A histidine just past the end of an alanine-rich helix is the landmark of this site on a bacterial DUF6292 domain-containing protein. The binder is a 117-residue nanobody, numbered sequentially along its chain rather than by an antibody scheme.

The target sequence is: MDPDPDLDFDDAPTRGLQRYVKAVAVELGLAGECTYADPGPPATAYLAVDGNLPSFPDRDLALQWDEEYGWAAAVETRSGEPPIVISYLGGDVLSTPAAVAAFLAALLHDAHPGDPRPIRLRAYGAADDFVDRLSTYPP

The starting nanobody is: EVQLVESGGGLVQPGRSLTLSCAASGFTISGLFLGWYRQAPGKQRELVAAIYDEYATYADSVKGRFTISRDNAKNSIYLQMNSLRPEDTALYYCAAKRILSPRDTYWGQGTQVTVSS

Modelled complex:
Amino acid sequence: MDPDPDLDFDDAPTRGLQRYVKAVAVELGLAGECTYADPGPPATAYLAVDGNLPSFPDRDLALQWDEEYGWAAAVETRSGEPPIVISYLGGDVLSTPAAVAAFLAALLHDAHPGDPRPIRLRAYGAADDFVDRLSTYPP
Amino acid sequence: EVQLVESGGGLVQPGRSLTLSCAASGFTISGLFLGWYRQAPGKQRELVAAIYDEYATYADSVKGRFTISRDNAKNSIYLQMNSLRPEDTALYYCAAKRILSPRDTYWGQGTQVTVSS
Repeated sequence: MDPDPDLDFDDAPTRGLQRYVKAVAVELGLAGECTYADPGPPATAYLAVDGNLPSFPDRDLALQWDEEYGWAAAVETRSGEPPIVISYLGGDVLSTPAAVAAFLAALLHDAHPGDPRPIRLRAYGAADDFVDRLSTYPP
Repeated sequence: EVQLVESGGGLVQPGRSLTLSCAASGFTISGLFLGWYRQAPGKQRELVAAIYDEYATYADSVKGRFTISRDNAKNSIYLQMNSLRPEDTALYYCAAKRILSPRDTYWGQGTQVTVSS
């Protein structure tokens, strides 16, 4: 194929973010329209999740990710207001899809995984391996 | 036919240990969210321990005393219960489910654990 598609202009970290978020979504059984990724800066992602936390049965549930704080579970509020974060997964900012799935599953079934306090896992622009790990994330 | 069958319950003294087992048949446990739940008389059922892939989660009341594990080759789930207390007395159930399909939960019949002096 000889066309010049827009995907040829995405840089490697942006393509890596898309692959990472897709891998997490696939592990959770989510369709593509439930996902959103923004390369930033700072890089972020959002997954709309089917289901509700037992403590918030009337609020939509989402998983949020950003390159500094990693994954968090949040419940939606009214339009124009930010979601309320219930818990942060912690650990590796690029937690495996299985780790994210275990976190969500535990929340949905009355466990208390993670930490409600936002703990910065890495700083944007840090001299670490984040960009390389993301750029080489497997397809 | 889909089944989960628990075993290993019994009457034990406080401070002792038990290992519960749960054998699955009719389906494969790999890729599922696996849990142990318990229900004491007059109380609601509560999650005790859960495992997905290699990641385990525990109720606060059992952390450090109980360990969940699984053996995909034997299609089985285990709960090692150490330093048992009278408050651990309950009917223990294993469960298997897909993460986002709670209606499709497979339950065992339960095994009684009684901790009494």

All structures and effects here are computed, not measured, with each outcome drawn from a comparison of predicted interfaces.

At the start, the binder's Phe33 in CDR1, Leu47 in the framework and Lys97 in CDR3 gather around that histidine, target His109. CDR2 lies along the helix's alanines, while Ile99 and Leu100 of CDR3 reach a patch of target leucines. Each design is made from the running best, initially this starting sequence.

The predicted binding call for T57L, in CDR2, is a loss. Binder Thr57 rests against target Ala106, whereas the leucine design cannot be placed reliably on the target. Extra hydrophobic bulk alone seems insufficient here, and threonine stays.

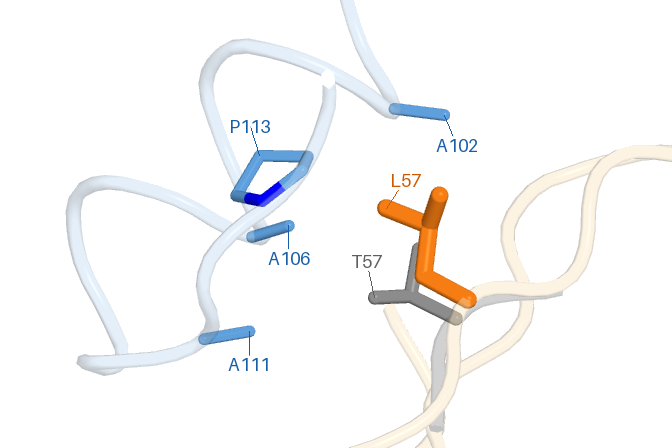
T57L near target Ala102, Ala106, Ala111 and Pro113, with the old side chain gray, the new one orange and target residues blue. Dashes in these pictures mark polar contacts in a single prediction; some don't hold up in repeat predictions, and the text doesn't count them.

The I99F design has lower predicted affinity than the running best. Binder Ile99 sits against target Ala101, Leu104 and Ala105, and with phenylalanine no dependable arrangement emerges. Both side chains are hydrophobic, so the trouble is probably the ring's size or shape.

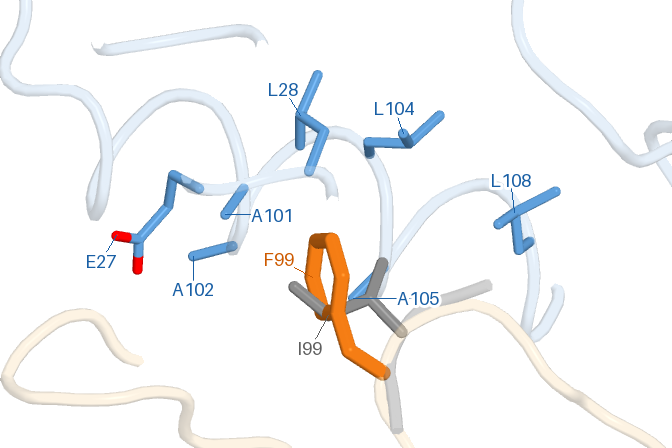
I99F among target Leu28, Ala101, Leu104 and Ala105.

As far as modelled binding goes, Y55V in CDR2 is detrimental. Binder Tyr55 hydrogen-bonds to target Thr96 and covers Ala98, Ala99 and Ala102. The valine design's position is uncertain, but so short a side chain could hardly cover the same stretch, and it has no hydroxyl.

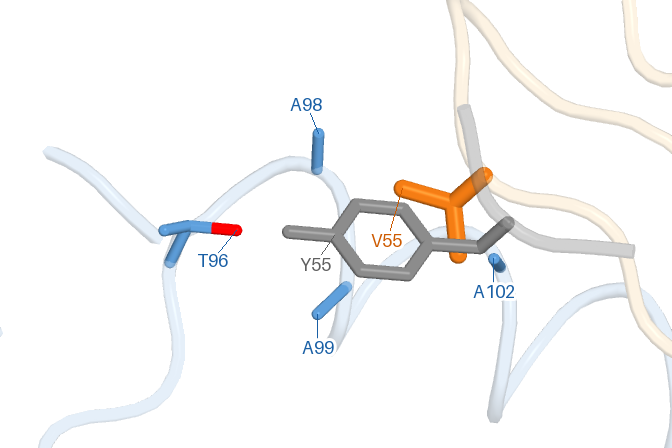
Y55V beside target Thr96, Ala98, Ala99 and Ala102.

Put simply, I99W is predicted to make the binder stick far less tightly. Isoleucine's fit against target Ala101, Leu104 and Ala105 gives way to an unresolved complex. Tryptophan is larger than phenylalanine and fares worse, which suggests limited room.

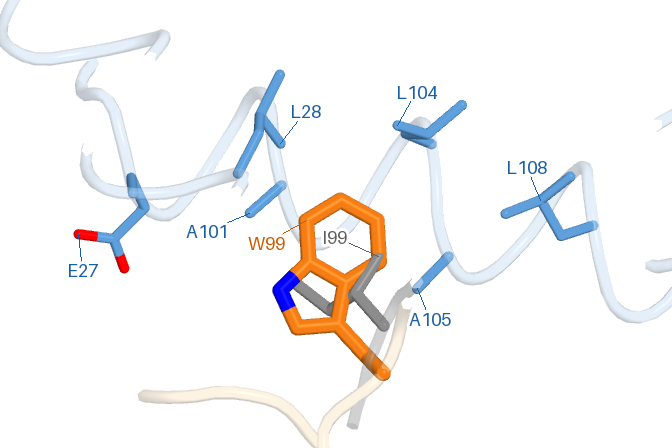
I99W among target Leu28, Ala101, Leu104 and Ala105.

Introducing D53P is expected to lower binding sharply. Binder Asp53 touches only target Ala98, yet the proline design has no trustworthy placement. That contact hardly explains so large an effect; proline may distort CDR2 by restricting the backbone and removing its amide hydrogen.

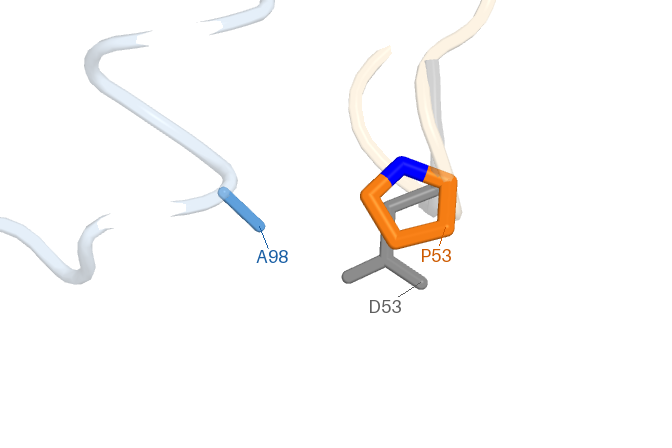
D53P next to target Ala98.

Following T57Y, the binder is predicted to hold the target more tightly. Where threonine meets only target Ala106, tyrosine also reaches Ala102 and Pro113, although binder Tyr52 loses touch with target Ala98. A flat ring plausibly suits the shallow surface of alanine methyls and proline, spanning helix and loop. This design becomes the running best.

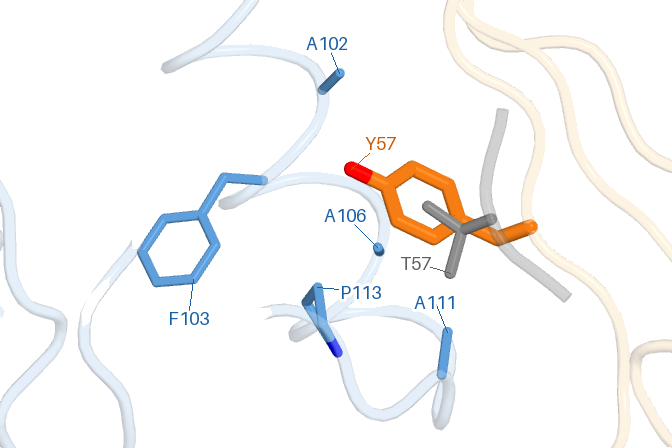
T57Y with target Ala102, Phe103, Ala106 and Pro113.

For Y57V, the computed call is a loss. The tyrosine's span across target Ala102, Ala106 and Pro113 is removed, and no clear docking replaces it. Together with the leucine result, this points to a need for the ring's reach and flat face, so Tyr57 is kept.

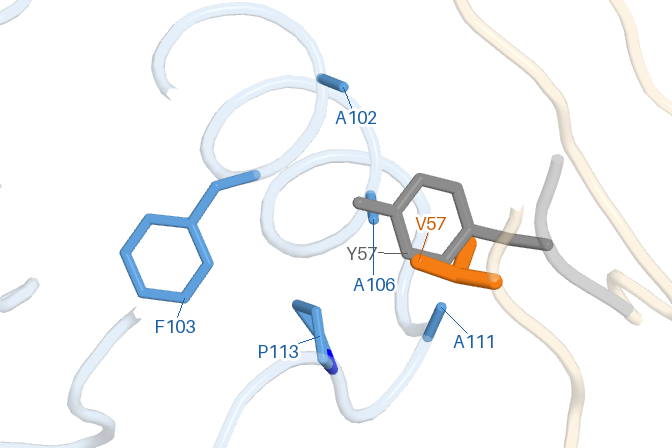
Y57V with target Ala102, Phe103, Ala106 and Pro113.

With F33Y, predicted affinity is higher. In the running best, binder Phe33 contacts target Ala105 and His109; tyrosine keeps both and adds Ala106. It preserves the ring while offering a hydroxyl, which may suit the more polar end of the helix. F33Y is carried forward alongside T57Y.

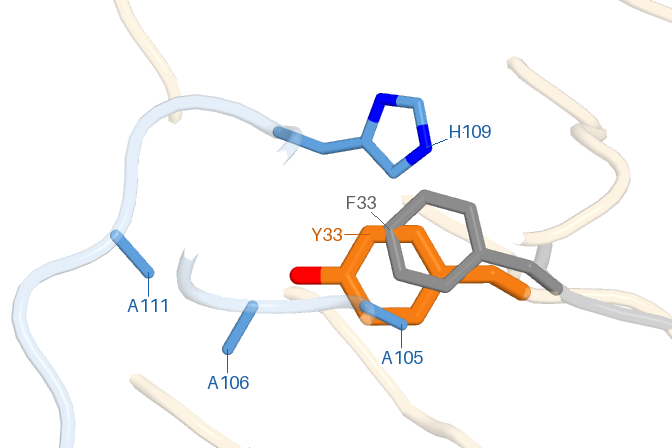
F33Y facing target Ala105, Ala106, His109 and Ala111.

For predicted binding, Y52K in CDR2 is strongly detrimental. Binder Tyr52 hydrogen-bonds to target Glu27 and, in the running best, lies over Ala98, Ala101 and Ala102. Lysine could in principle pair with the glutamate, but this design finds no convincing seat. A flexible, charged chain is probably a poor cover for the alanines.

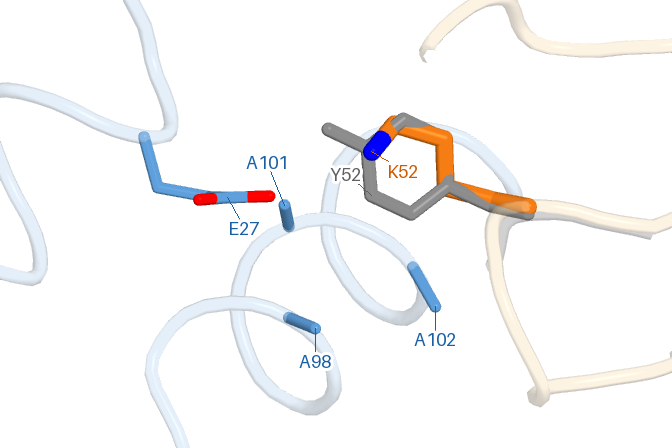
Y52K laid onto the earlier design's pose, near target Glu27, Ala98, Ala101 and Ala102.

Y33M makes the binder stick less tightly in the prediction. Methionine retains target Ala105 and His109 but gives up Ala106, and the binder's framework Tyr37 loses a hydrogen bond to target Asp110. Binder Lys97 gains a hydrogen bond to target His109, and binder Leu100 a contact with target Leu104, apparently without making up for the ring.

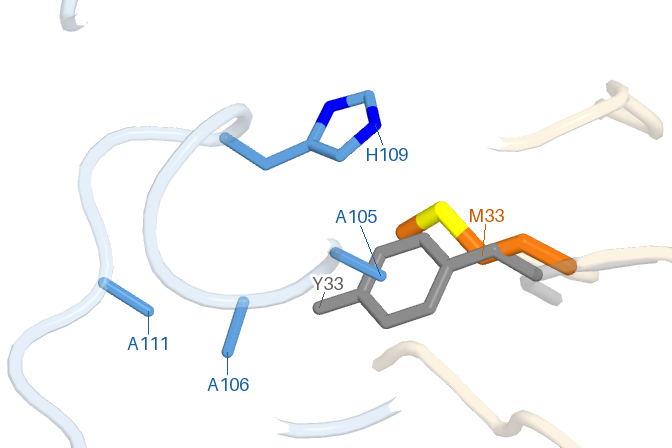
Y33M facing target Ala105, Ala106, His109 and Ala111.

Introducing K97E lowers computed binding. Binder Lys97 leans on target His109, and glutamate hydrogen-bonds to it instead. Binder Tyr37 switches its hydrogen bond from target Asp110 to His109, and binder Leu100 gains target Val49 and Leu104. However, binder Leu47 parts from target Asp110, and binder Tyr33 from target Ala106. A negative charge near that aspartate may drive the rearrangement, and lysine stays.

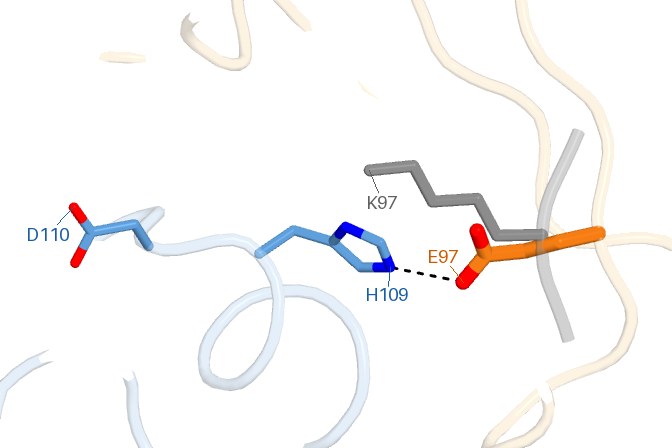
K97E beside target His109 and Asp110.

After Y33V, the binder is expected to bind less tightly. Valine still meets target Ala105 and His109 but misses Ala106. Binder Tyr37 and Leu47 both let go of target Asp110, and the backbone of binder Ile99 loses its hydrogen bond to target His109, though binder Lys97 gains one. The tyrosine seems to help hold its neighbours against this loop.

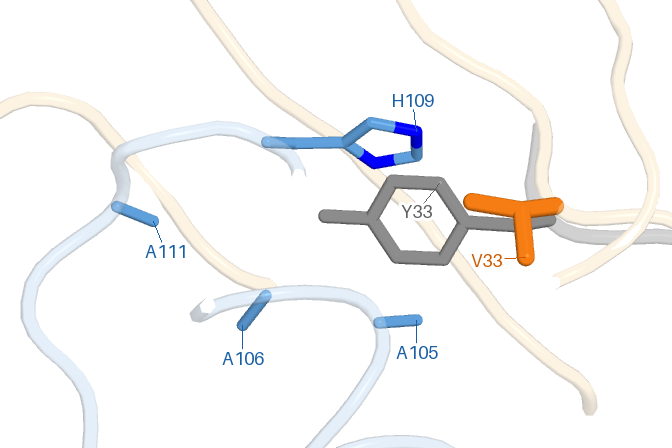
Y33V facing target Ala105, Ala106, His109 and Ala111.

The predicted call for Y52A is a heavy loss. A methyl group cannot reproduce tyrosine's hydrogen bond to target Glu27 or its coverage of Ala98, Ala101 and Ala102, and the complex is left ill-defined. Ring and hydroxyl go together, so their contributions cannot be separated.

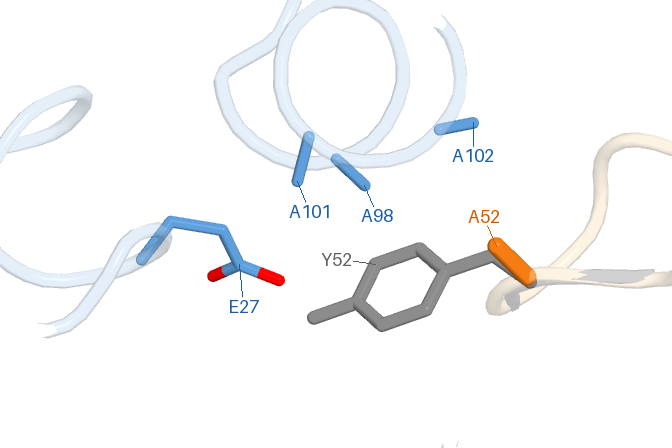
Y52A laid onto the earlier design's pose, near target Glu27, Ala98, Ala101 and Ala102.

The Y33Q design has far lower modelled affinity than the running best. Glutamine keeps target Ala105 and His109 and hydrogen-bonds to the histidine, but drops Ala106. Binder Tyr37 shifts from target Asp110 to His109, and binder Leu100 gains target Leu28. Meanwhile, binder Leu47 leaves target Asp110, and binder Ile99 loses its backbone bond to the histidine. These losses resemble valine's, so the contacts do not explain the steeper fall.

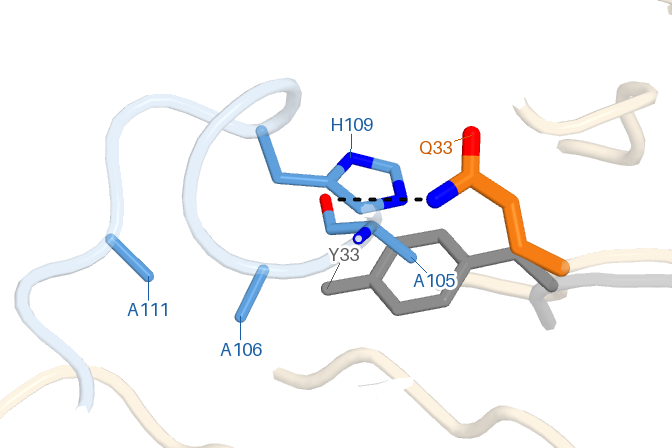
Y33Q facing target Ala105, Ala106, His109 and Ala111.

As for binding the target, Y55L is predicted to be very damaging. Tyrosine bonds to target Thr96 and lies across Ala98, Ala99 and Ala102, while the leucine design has no reliable orientation. As with valine, an aliphatic side chain appears unable to stand in for the phenol ring.

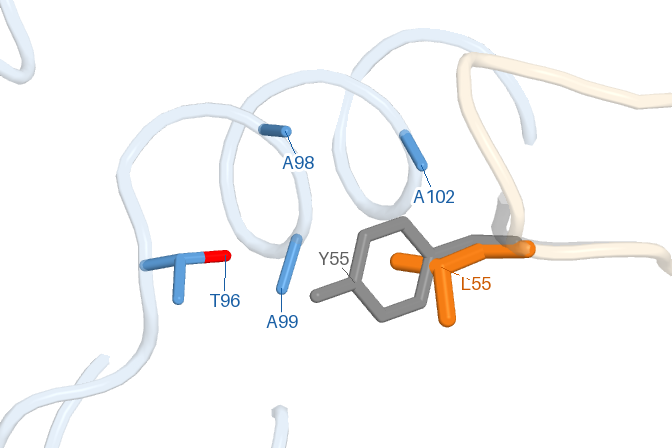
Y55L beside target Thr96, Ala98, Ala99 and Ala102.

In short, I99F, now made alongside T57Y and F33Y, gives a much weaker predicted grip. Here binder Ile99 contacts target Ala101, Leu104 and Ala105 and bonds through its backbone to His109. Phenylalanine again leaves the placement in doubt, suggesting that the added tyrosines make no room for a ring here.

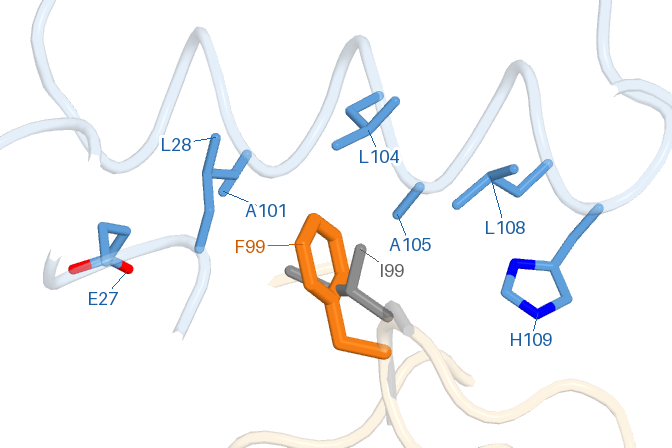
I99F among target Ala101, Leu104, Ala105 and His109.

Introducing R98G in CDR3 is predicted to raise binding. Binder Arg98 only grazes target His109, whereas glycine makes a backbone hydrogen bond to it, and binder Leu100 picks up target Val49. Glycine's conformational freedom probably lets the loop settle more favorably, at the cost of a side chain that does little at the interface. The mutation joins the running best.

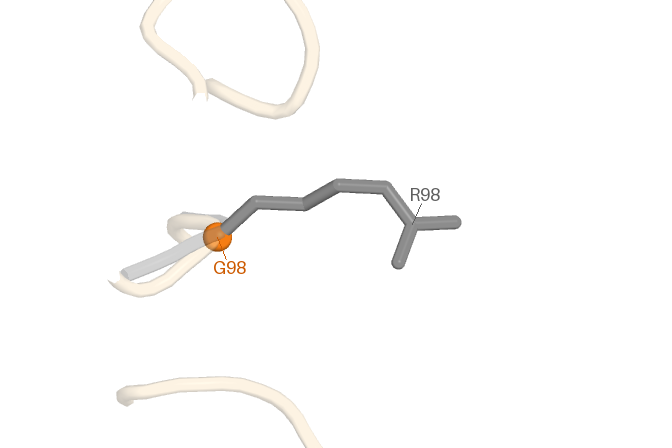
R98G, with no target residue close enough to be drawn.

Following Y52D, the binder is expected to bind far less tightly. Binder Tyr52 here bonds to target Glu27 and covers Ala101 and Ala102; the aspartate design yields no credible complex. Repulsion from the glutamate may contribute, but lysine and alanine also fare badly, so losing the tyrosine is the likelier common cause.

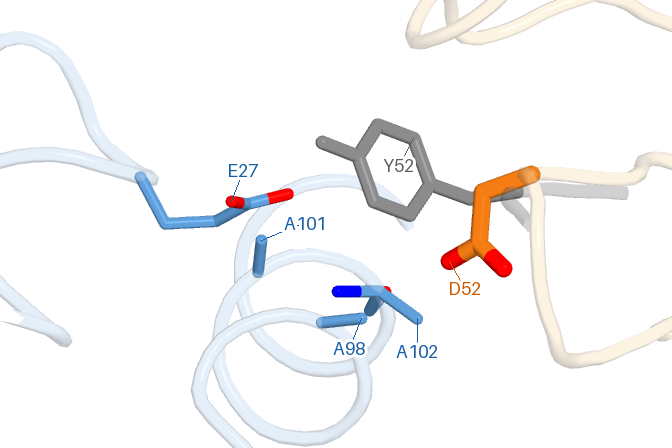
Y52D laid onto the earlier design's pose, near target Glu27, Ala98, Ala101 and Ala102.

The best design overall combines F33Y, T57Y and R98G. Its interface is modelled with confidence, and its predicted binding is far better than that of the start.

Its sequence is: EVQLVESGGGLVQPGRSLTLSCAASGFTISGLYLGWYRQAPGKQRELVAAIYDEYAYYADSVKGRFTISRDNAKNSIYLQMNSLRPEDTALYYCAAKGILSPRDTYWGQGTQVTVSS

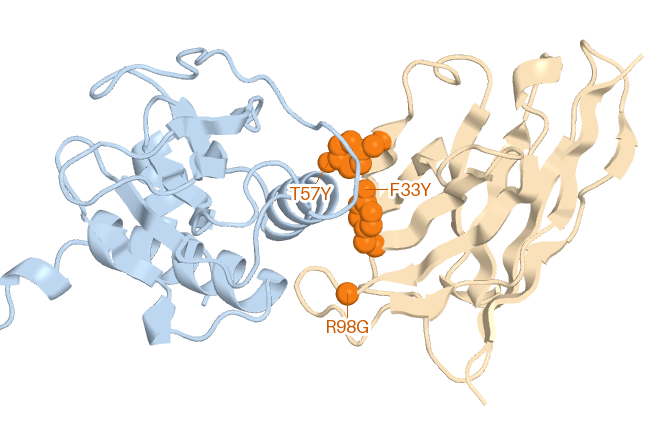
The whole final complex, with the target pale blue, the binder pale orange and side chains that differ from the start as orange spheres.

What the predictions favor against this target is a set of tyrosines laid over its alanine-rich helix. In the best design, binder Tyr52 covers target Ala101 and Ala102 and hydrogen-bonds to Glu27. Binder Tyr55 covers target Ala98, Ala99 and Ala102, though its earlier bond to Thr96 is absent. Binder Tyr57 bridges the helix to target Pro113 and bonds to the backbone of Ala102, while binder Tyr33 covers target Ala105 and Ala106 and bonds to the backbone of His109. Small target side chains presumably let broad rings come close and leave the main chain accessible.

In CDR3, the predictions favor a compact aliphatic residue at 99, where isoleucine meets target Leu28, Leu104 and Ala105, with binder Leu100 alongside on target Leu30 and Val49. They favor glycine over arginine at 98, with the backbones of 98 and 99 both bonding to target His109. They also prefer lysine to glutamate at 97, which in the best design forms a salt bridge with target Asp110, a residue also held by the binder's Tyr37 and Leu47.

The changes to avoid, on this computed evidence, are aromatic bulk at binder position 99, proline at 53, negative charge at 97, and trading the tyrosines at 33, 52, 55 or 57 for non-aromatic side chains, even where the replacement brings a new hydrogen bond.